# Side-chain recognition between a minibinder and HPr

The target is the phosphocarrier protein HPr from Bacillota.

Target sequence: MVETKGVIKIPIGLHARPAVIFIQKASEFTSNIKLIKDEFEVDGKSIMGVMSLALGHGEEVTIRAEGEDEQEAVETLIKLLEELA

Starting binder sequence: SDPLYNFLLYFRSFFKDLAEDPRTRKIAENAVKITKKAIKDFEKAGTKKSKLKVMEKFLNGLKQFEKDLKEIMRNN

The predicted pose of the binder on its target:
Amino acid sequence: MVETKGVIKIPIGLHARPAVIFIQKASEFTSNIKLIKDEFEVDGKSIMGVMSLALGHGEEVTIRAEGEDEQEAVETLIKLLEELA
Amino acid sequence: SDPLYNFLLYFRSFFKDLAEDPRTRKIAENAVKITKKAIKDFEKAGTKKSKLKVMEKFLNGLKQFEKDLKEIMRNN
């Protein structure tokens, strides 16, 4: 299990096309992936889950991955939140 | 004010913006219609119980959107 915090640098947040890109990339990993903000935790591979967090620009989020590719998953997904701008 | 109402407004905005992308336009436009109906029904609802029923129907109506989106991502 790997858990890392990142800051969303996407100007419109994890919203619309950026959210779909994030979900599409997350789904390529076999690990269980969770997005966590405050006490709320959602499936990082679910568009409805990700939408429900309403993650905006500048917000901090925790990505947790558990599985065979957990380290690569966290590194890749954190990079997306910071560079998909 | 009402967090459930604000949730519906956020989803409407999300789907409207997603509809600007040709790859998702059709499924997103359908989701906008479902969300607009939920907003109207929510505004007419007089009790907490009826508002929760509106939210249940809204989420059930979006199951097809979630399925269709997964299919689009798979076919790329």

All structures and outcomes here are computed predictions, and none is confirmed by experiment.

## Polar contacts and their hydrophobic neighbors

With the binder mutations R23D and E66L in round 1, the predicted complex seems far more loosely bound. R23D removes a positive charge near target R17, which should relieve repulsion, but E66L gives up a hydrogen bond to target S46. The variant cannot be placed reliably on HPr, so its new contacts are unknown, and the starting design remains the parent sequence.

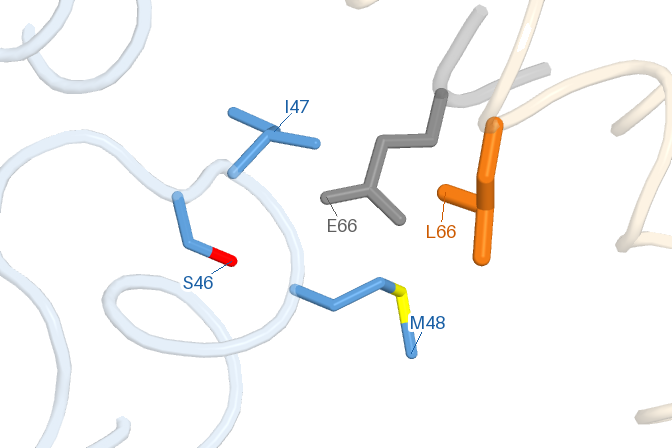
E66L beside target S46, I47 and M48, with the old side chain gray, the new one orange and target residues blue. Each close-up shows one of several predicted models, with close polar atoms joined by dashes; only those that persist from model to model count as bonds in the text.

In round 2, the binder is changed by F15Y and L62R, and a large impairment of binding is predicted. In the parent sequence, F15 touches target M51 and L62 touches target M48. No dependable arrangement emerges for the variant, plausibly because a hydroxyl and a charge are costly to bury against methionines.

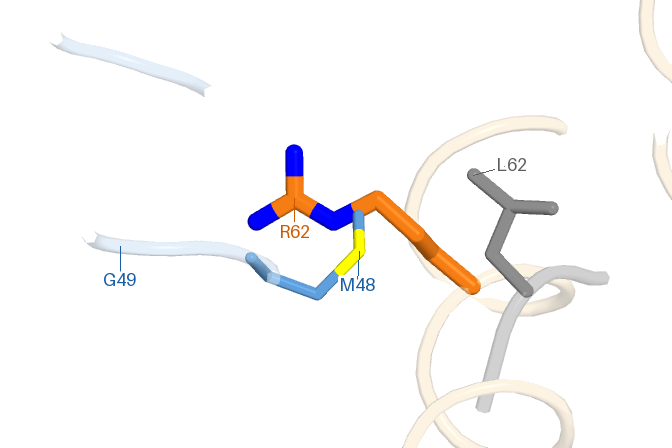
L62R, laid onto the earlier design's pose, near target M48 and G49.

Against the target, the F14A and M73I variant of round 3 is predicted to perform worse than the parent sequence. Alanine removes a ring that reaches target H15, A16, A19, I47 and M51, while branched isoleucine replaces a flexible chain lying along target V20, I23 and Q24. The missing ring is a likely cause, but the binding geometry is uncertain and neither mutation is tested alone.

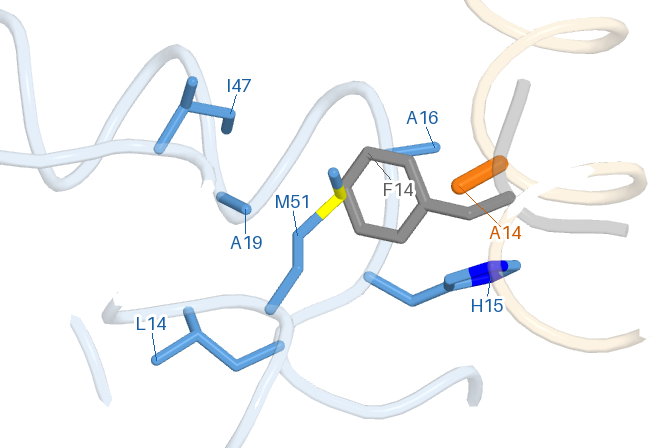
F14A among target H15, A16, A19, I47 and M51.

For Y10L with D17Y in round 4, predicted affinity is greatly diminished. Binder Y10 originally rests against target A54, and binder D17 hydrogen bonds to target H15. The pair shrinks one side chain and swaps the other's compact carboxylate for a bulky ring, leaving no trustworthy model of the contacts.

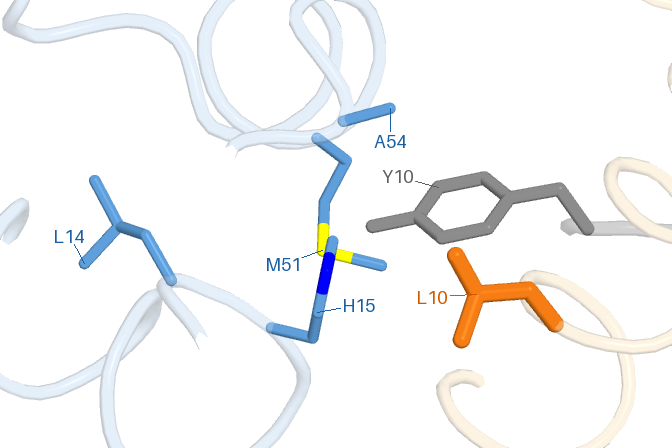
Y10L near target L14, H15, M51 and A54.

Round 5 assesses D17L with F65N, whose computed binding is far weaker than that of the parent sequence. Leucine cannot reproduce the aspartate's hydrogen bond to target H15, and asparagine is a small, polar substitute for the ring against target I47. Either mismatch could explain why the binder finds no clear placement.

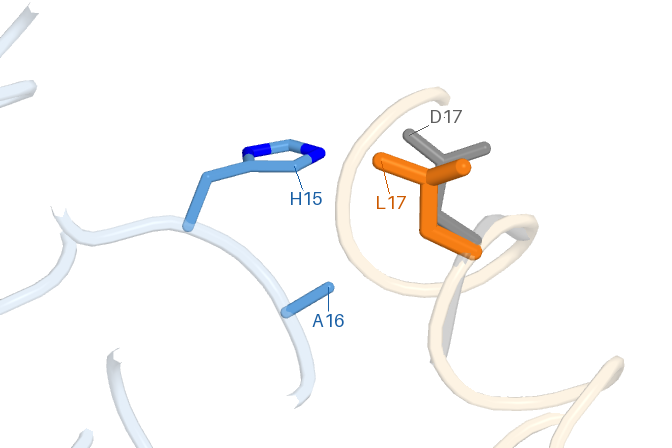
D17L, laid onto the earlier design's pose, beside target H15 and A16.

With Y10N and R25K in round 6, the modelled complex seems much more loosely bound, and its geometry is unreliable. Binder R25, in helix 2, has no lasting contact with HPr, and lysine preserves its charge. Suspicion therefore falls on losing the tyrosine against target A54, although the pair does not isolate that effect.

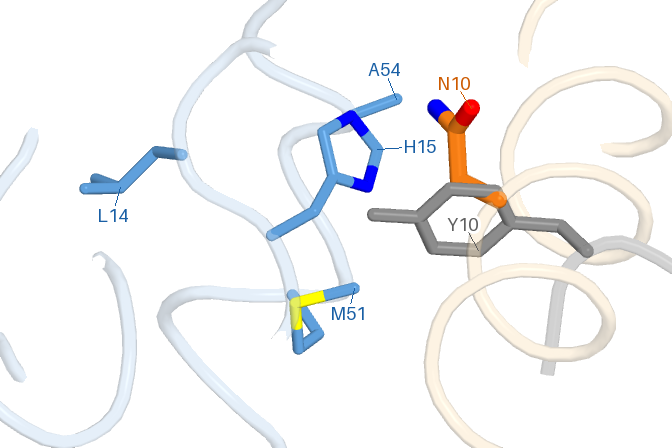
Y10N near target L14, H15, M51 and A54.

Round 7 changes the binder by D17E and E66D, and what follows is a severe impairment of predicted binding. Both charges survive, but the side chain bonding to target H15 grows longer and the one bonding to target S46 grows shorter. Reach may matter as well as charge, though the variant's structure is too uncertain to show this. The starting design is still the parent sequence.

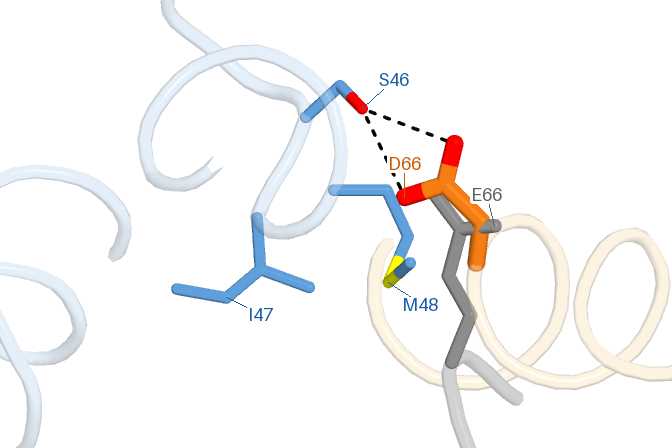
E66D beside target S46, I47 and M48.

## The nonpolar surface around target M51 and V20

In round 8, the F11A variant is predicted to perform far better than the parent sequence. The phenylalanine in helix 1 contacts target M48 and M51, whereas alanine touches only M51. Meanwhile, binder F7 reaches target M51, and binder Y10 settles against target H15 and hydrogen bonds to it. The large ring probably acts as a wedge, and removing it lets the helix seat more closely. F11A is carried forward.

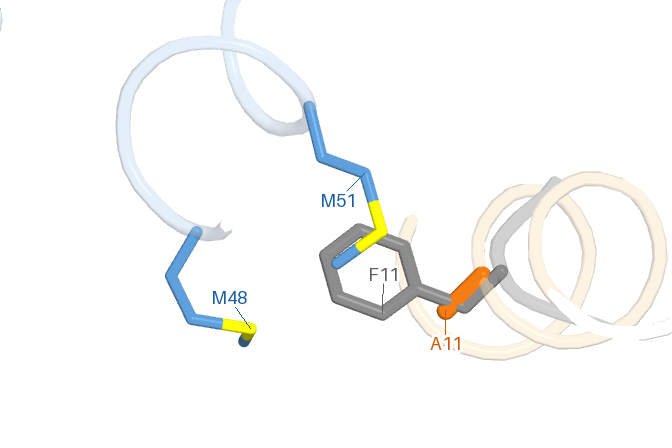
F11A facing target M48 and M51.

For L69F with M73L in round 9, predicted affinity improves over the new parent sequence. In helix 3, F69 keeps the leucine's contacts with target V20 and I47 and adds I23. Binder L73 stays against target I23 and Q24 but loses a backbone hydrogen bond to the latter. Elsewhere, binder F65 gains target M48, binder E66 renews its hydrogen bond to target S46, and binder L18 leaves target V20. The pair may fit helix 3 more snugly to this surface, and both mutations are kept.

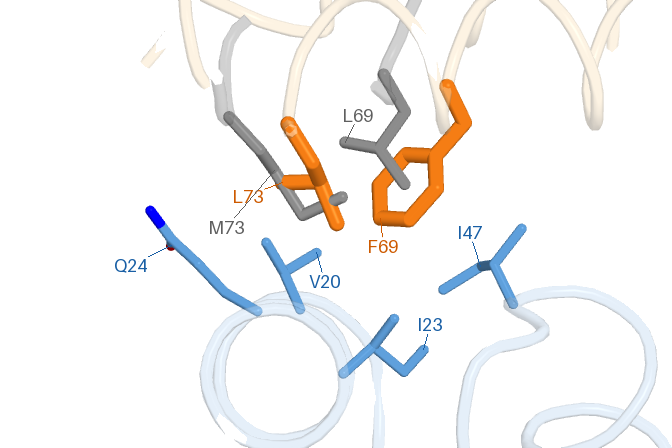
L69F and M73L beside target V20, I23, Q24 and I47.

Round 10 assesses F7L with T24F, whose modelled binding is stronger than that of the parent sequence. Binder L7 retains target S52 but no longer reaches M51. In the loop after helix 1, F24 lies against target V20, where threonine had no stable partner. This new nonpolar contact may help offset those lost between binder F15, L18 and F69 and target M51, A16 and I23, respectively. The two mutations cannot be credited separately, and both join the parent sequence.

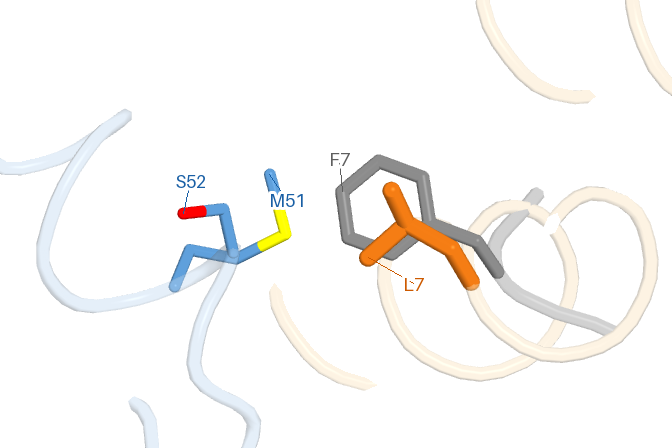
F7L near target M51 and S52.

With F58W and L73I in round 11, the predicted complex seems about as tightly bound. Tryptophan brings a previously unengaged helix 3 position to target M51, while isoleucine keeps target Q24 and loses I23. Binder F15 and F69 regain target M51 and I23, respectively, but binder E66 loses a hydrogen bond to the backbone of target I47. Gains and losses may cancel, and neither mutation is kept.

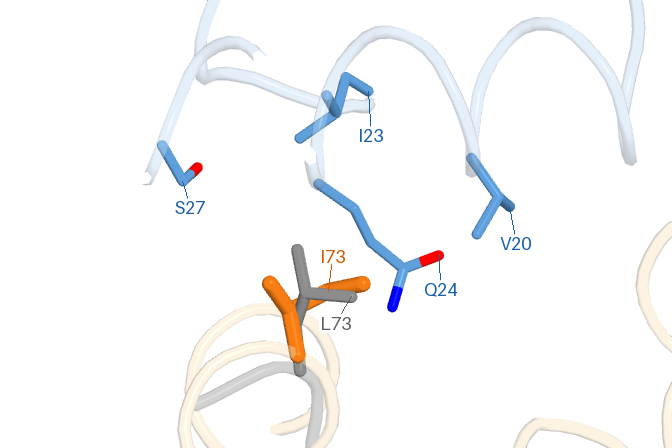
L73I near target V20, I23, Q24 and S27.

## The rim and the contact with target M48

In round 12, the binder is changed by S13L and F24Y, with essentially no net effect on expected binding. Leucine leans on target H15, which serine only grazes, and tyrosine preserves the ring contact with target V20. The added contact brings no evident benefit, so the parent sequence stands.

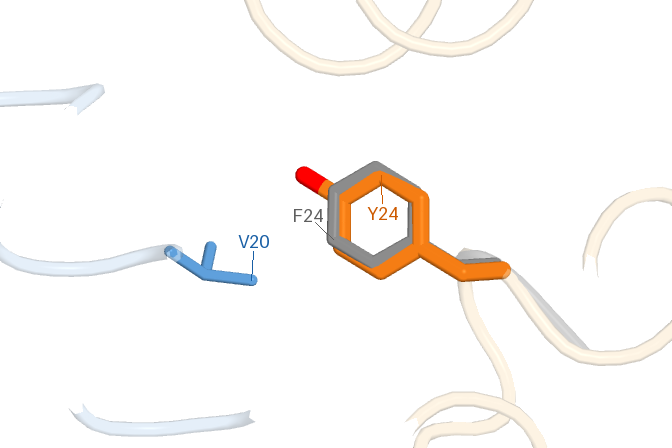
F24Y beside target V20.

The E20N variant of round 13 is predicted to perform on par with the parent sequence. The glutamate at the end of helix 1 only brushes target R17, and asparagine has no persistent partner. Such a marginal pairing of charges apparently contributes little. The mutation is not adopted.

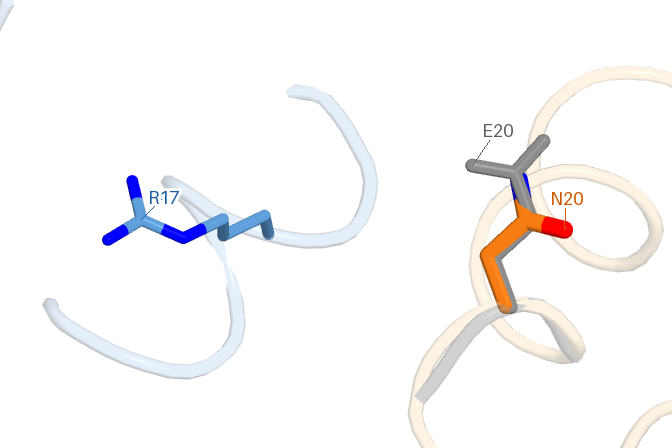
E20N near target R17.

For T47D with L62M in round 14, predicted affinity is retained. Binder loop position 47 stays out of regular contact with either residue. Methionine meets target M48 just as leucine does, and binder F58 now touches it too. Position 62 seems to accept a similar nonpolar chain, but the parent sequence is unchanged.

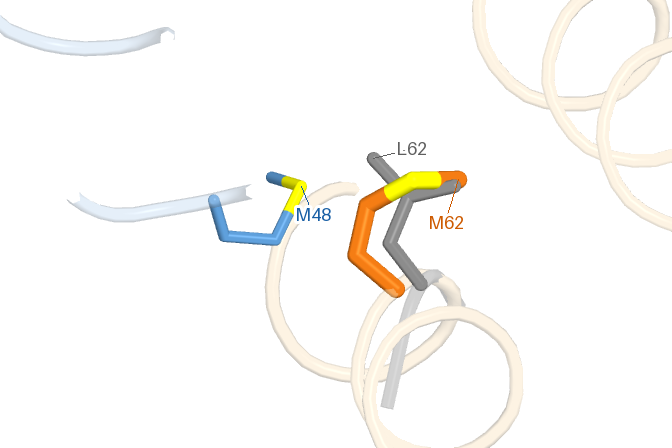
L62M beside target M48.

## The region around target H15 and A16

Round 15 assesses Y10E, whose computed binding is far weaker than that of the parent sequence. Glutamate still hydrogen bonds to target H15 and touches A54, but lacks the ring's packing against H15 and M51. Binder E66 also loses its bond to the backbone of target I47. A hydrogen bond alone appears unable to replace the aromatic surface, which fits the earlier losses involving Y10L and Y10N. Tyrosine stays.

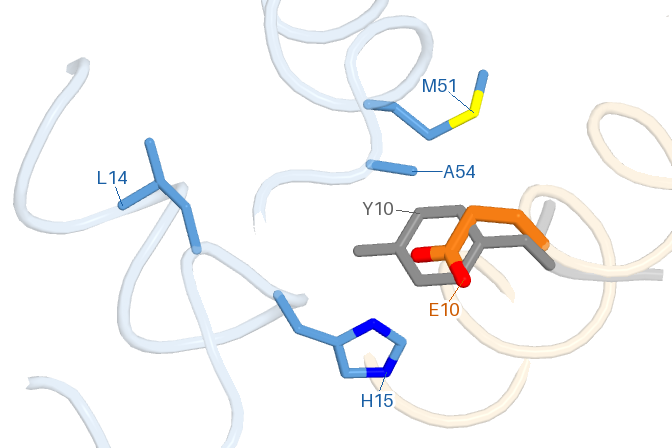
Y10E near target L14, H15, M51 and A54.

With D17V and F69I in round 16, the modelled complex seems more loosely bound. Valine touches target H15 and A16 but cannot form the aspartate's hydrogen bond, and binder Y10 loses its bond to that histidine too. Isoleucine keeps target I47 but falls short of V20. Binder F14 gains a backbone hydrogen bond to target H15, binder F15 reaches target M51, and binder D21 forms a salt bridge with target R17. These apparently do not compensate, and the pair is dropped.

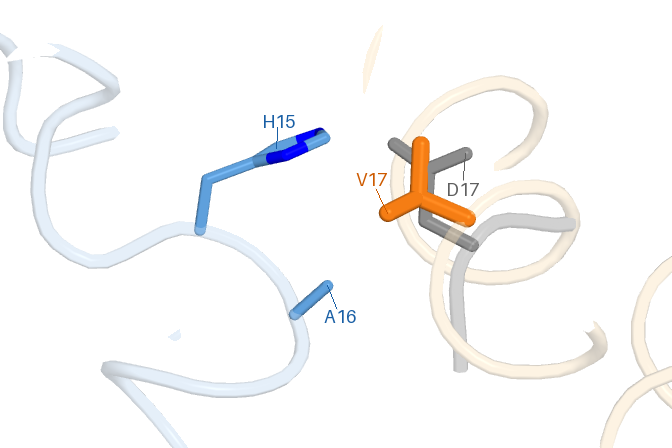
D17V beside target H15 and A16.

In round 17, the L18Y and R23W variant is predicted to perform far worse than the parent sequence. Tyrosine presses against target A16 and V20, which leucine only skims, and hydrogen bonds to the A16 backbone. Tryptophan loses the arginine's faint contacts with target V20 and Q24, while binder D21 gains a salt bridge to target R17. However, binder Y10 disengages from target H15, and binder F14 from target A16. The added bulk may displace helix 1, and neither mutation is kept.

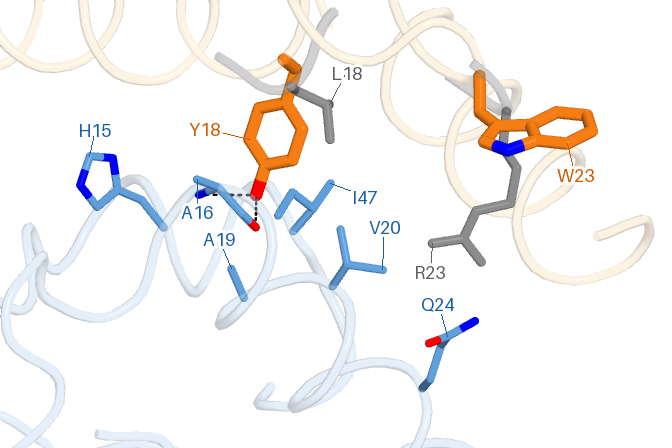
L18Y and R23W near target H15, A16, A19, V20, Q24 and I47.

## The interface as a whole

The best design carries F7L, F11A, T24F, L69F and M73L. Its interface is modelled with confidence, and its predicted binding is far stronger than that of the start.

Final binder sequence: SDPLYNLLLYARSFFKDLAEDPRFRKIAENAVKITKKAIKDFEKAGTKKSKLKVMEKFLNGLKQFEKDFKEILRNN

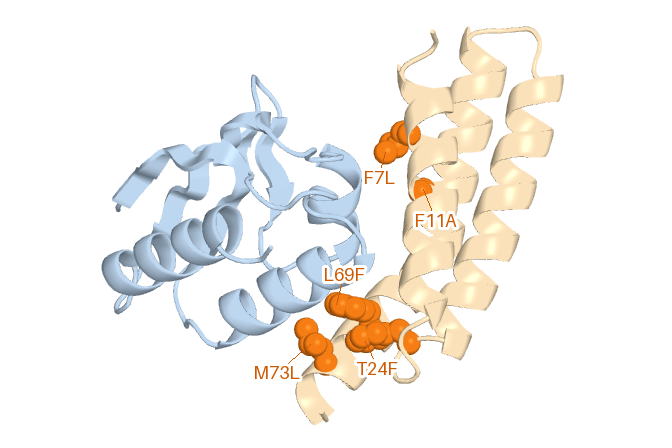
The whole final complex, with the target pale blue, the binder pale orange and side chains that differ from the start as orange spheres.

The predictions favor a well-fitted nonpolar face over target V20, I23, I47, M48 and M51. The clearest preferences in the binder are a small side chain at position 11 and a tyrosine at position 10, which offers target H15 both a ring and a hydrogen bond. Paired mutations lend less direct support to aromatics at binder positions 14, 24, 65 and 69, and to medium-sized nonpolar chains at 7, 62 and 73. They also suggest keeping binder D17 for target H15, and binder E66 for target S46 and the I47 backbone.

The same predictions argue against bulk at binder position 11 and, more tentatively, against large rings at 18 and 23, polar or charged groups at 62 and 65, and altered lengths for the two hydrogen-bonding carboxylates. Extra contacts alone are not enough: the favored designs cover the hydrophobic surface while keeping binder Y10 and D17 engaged with target H15.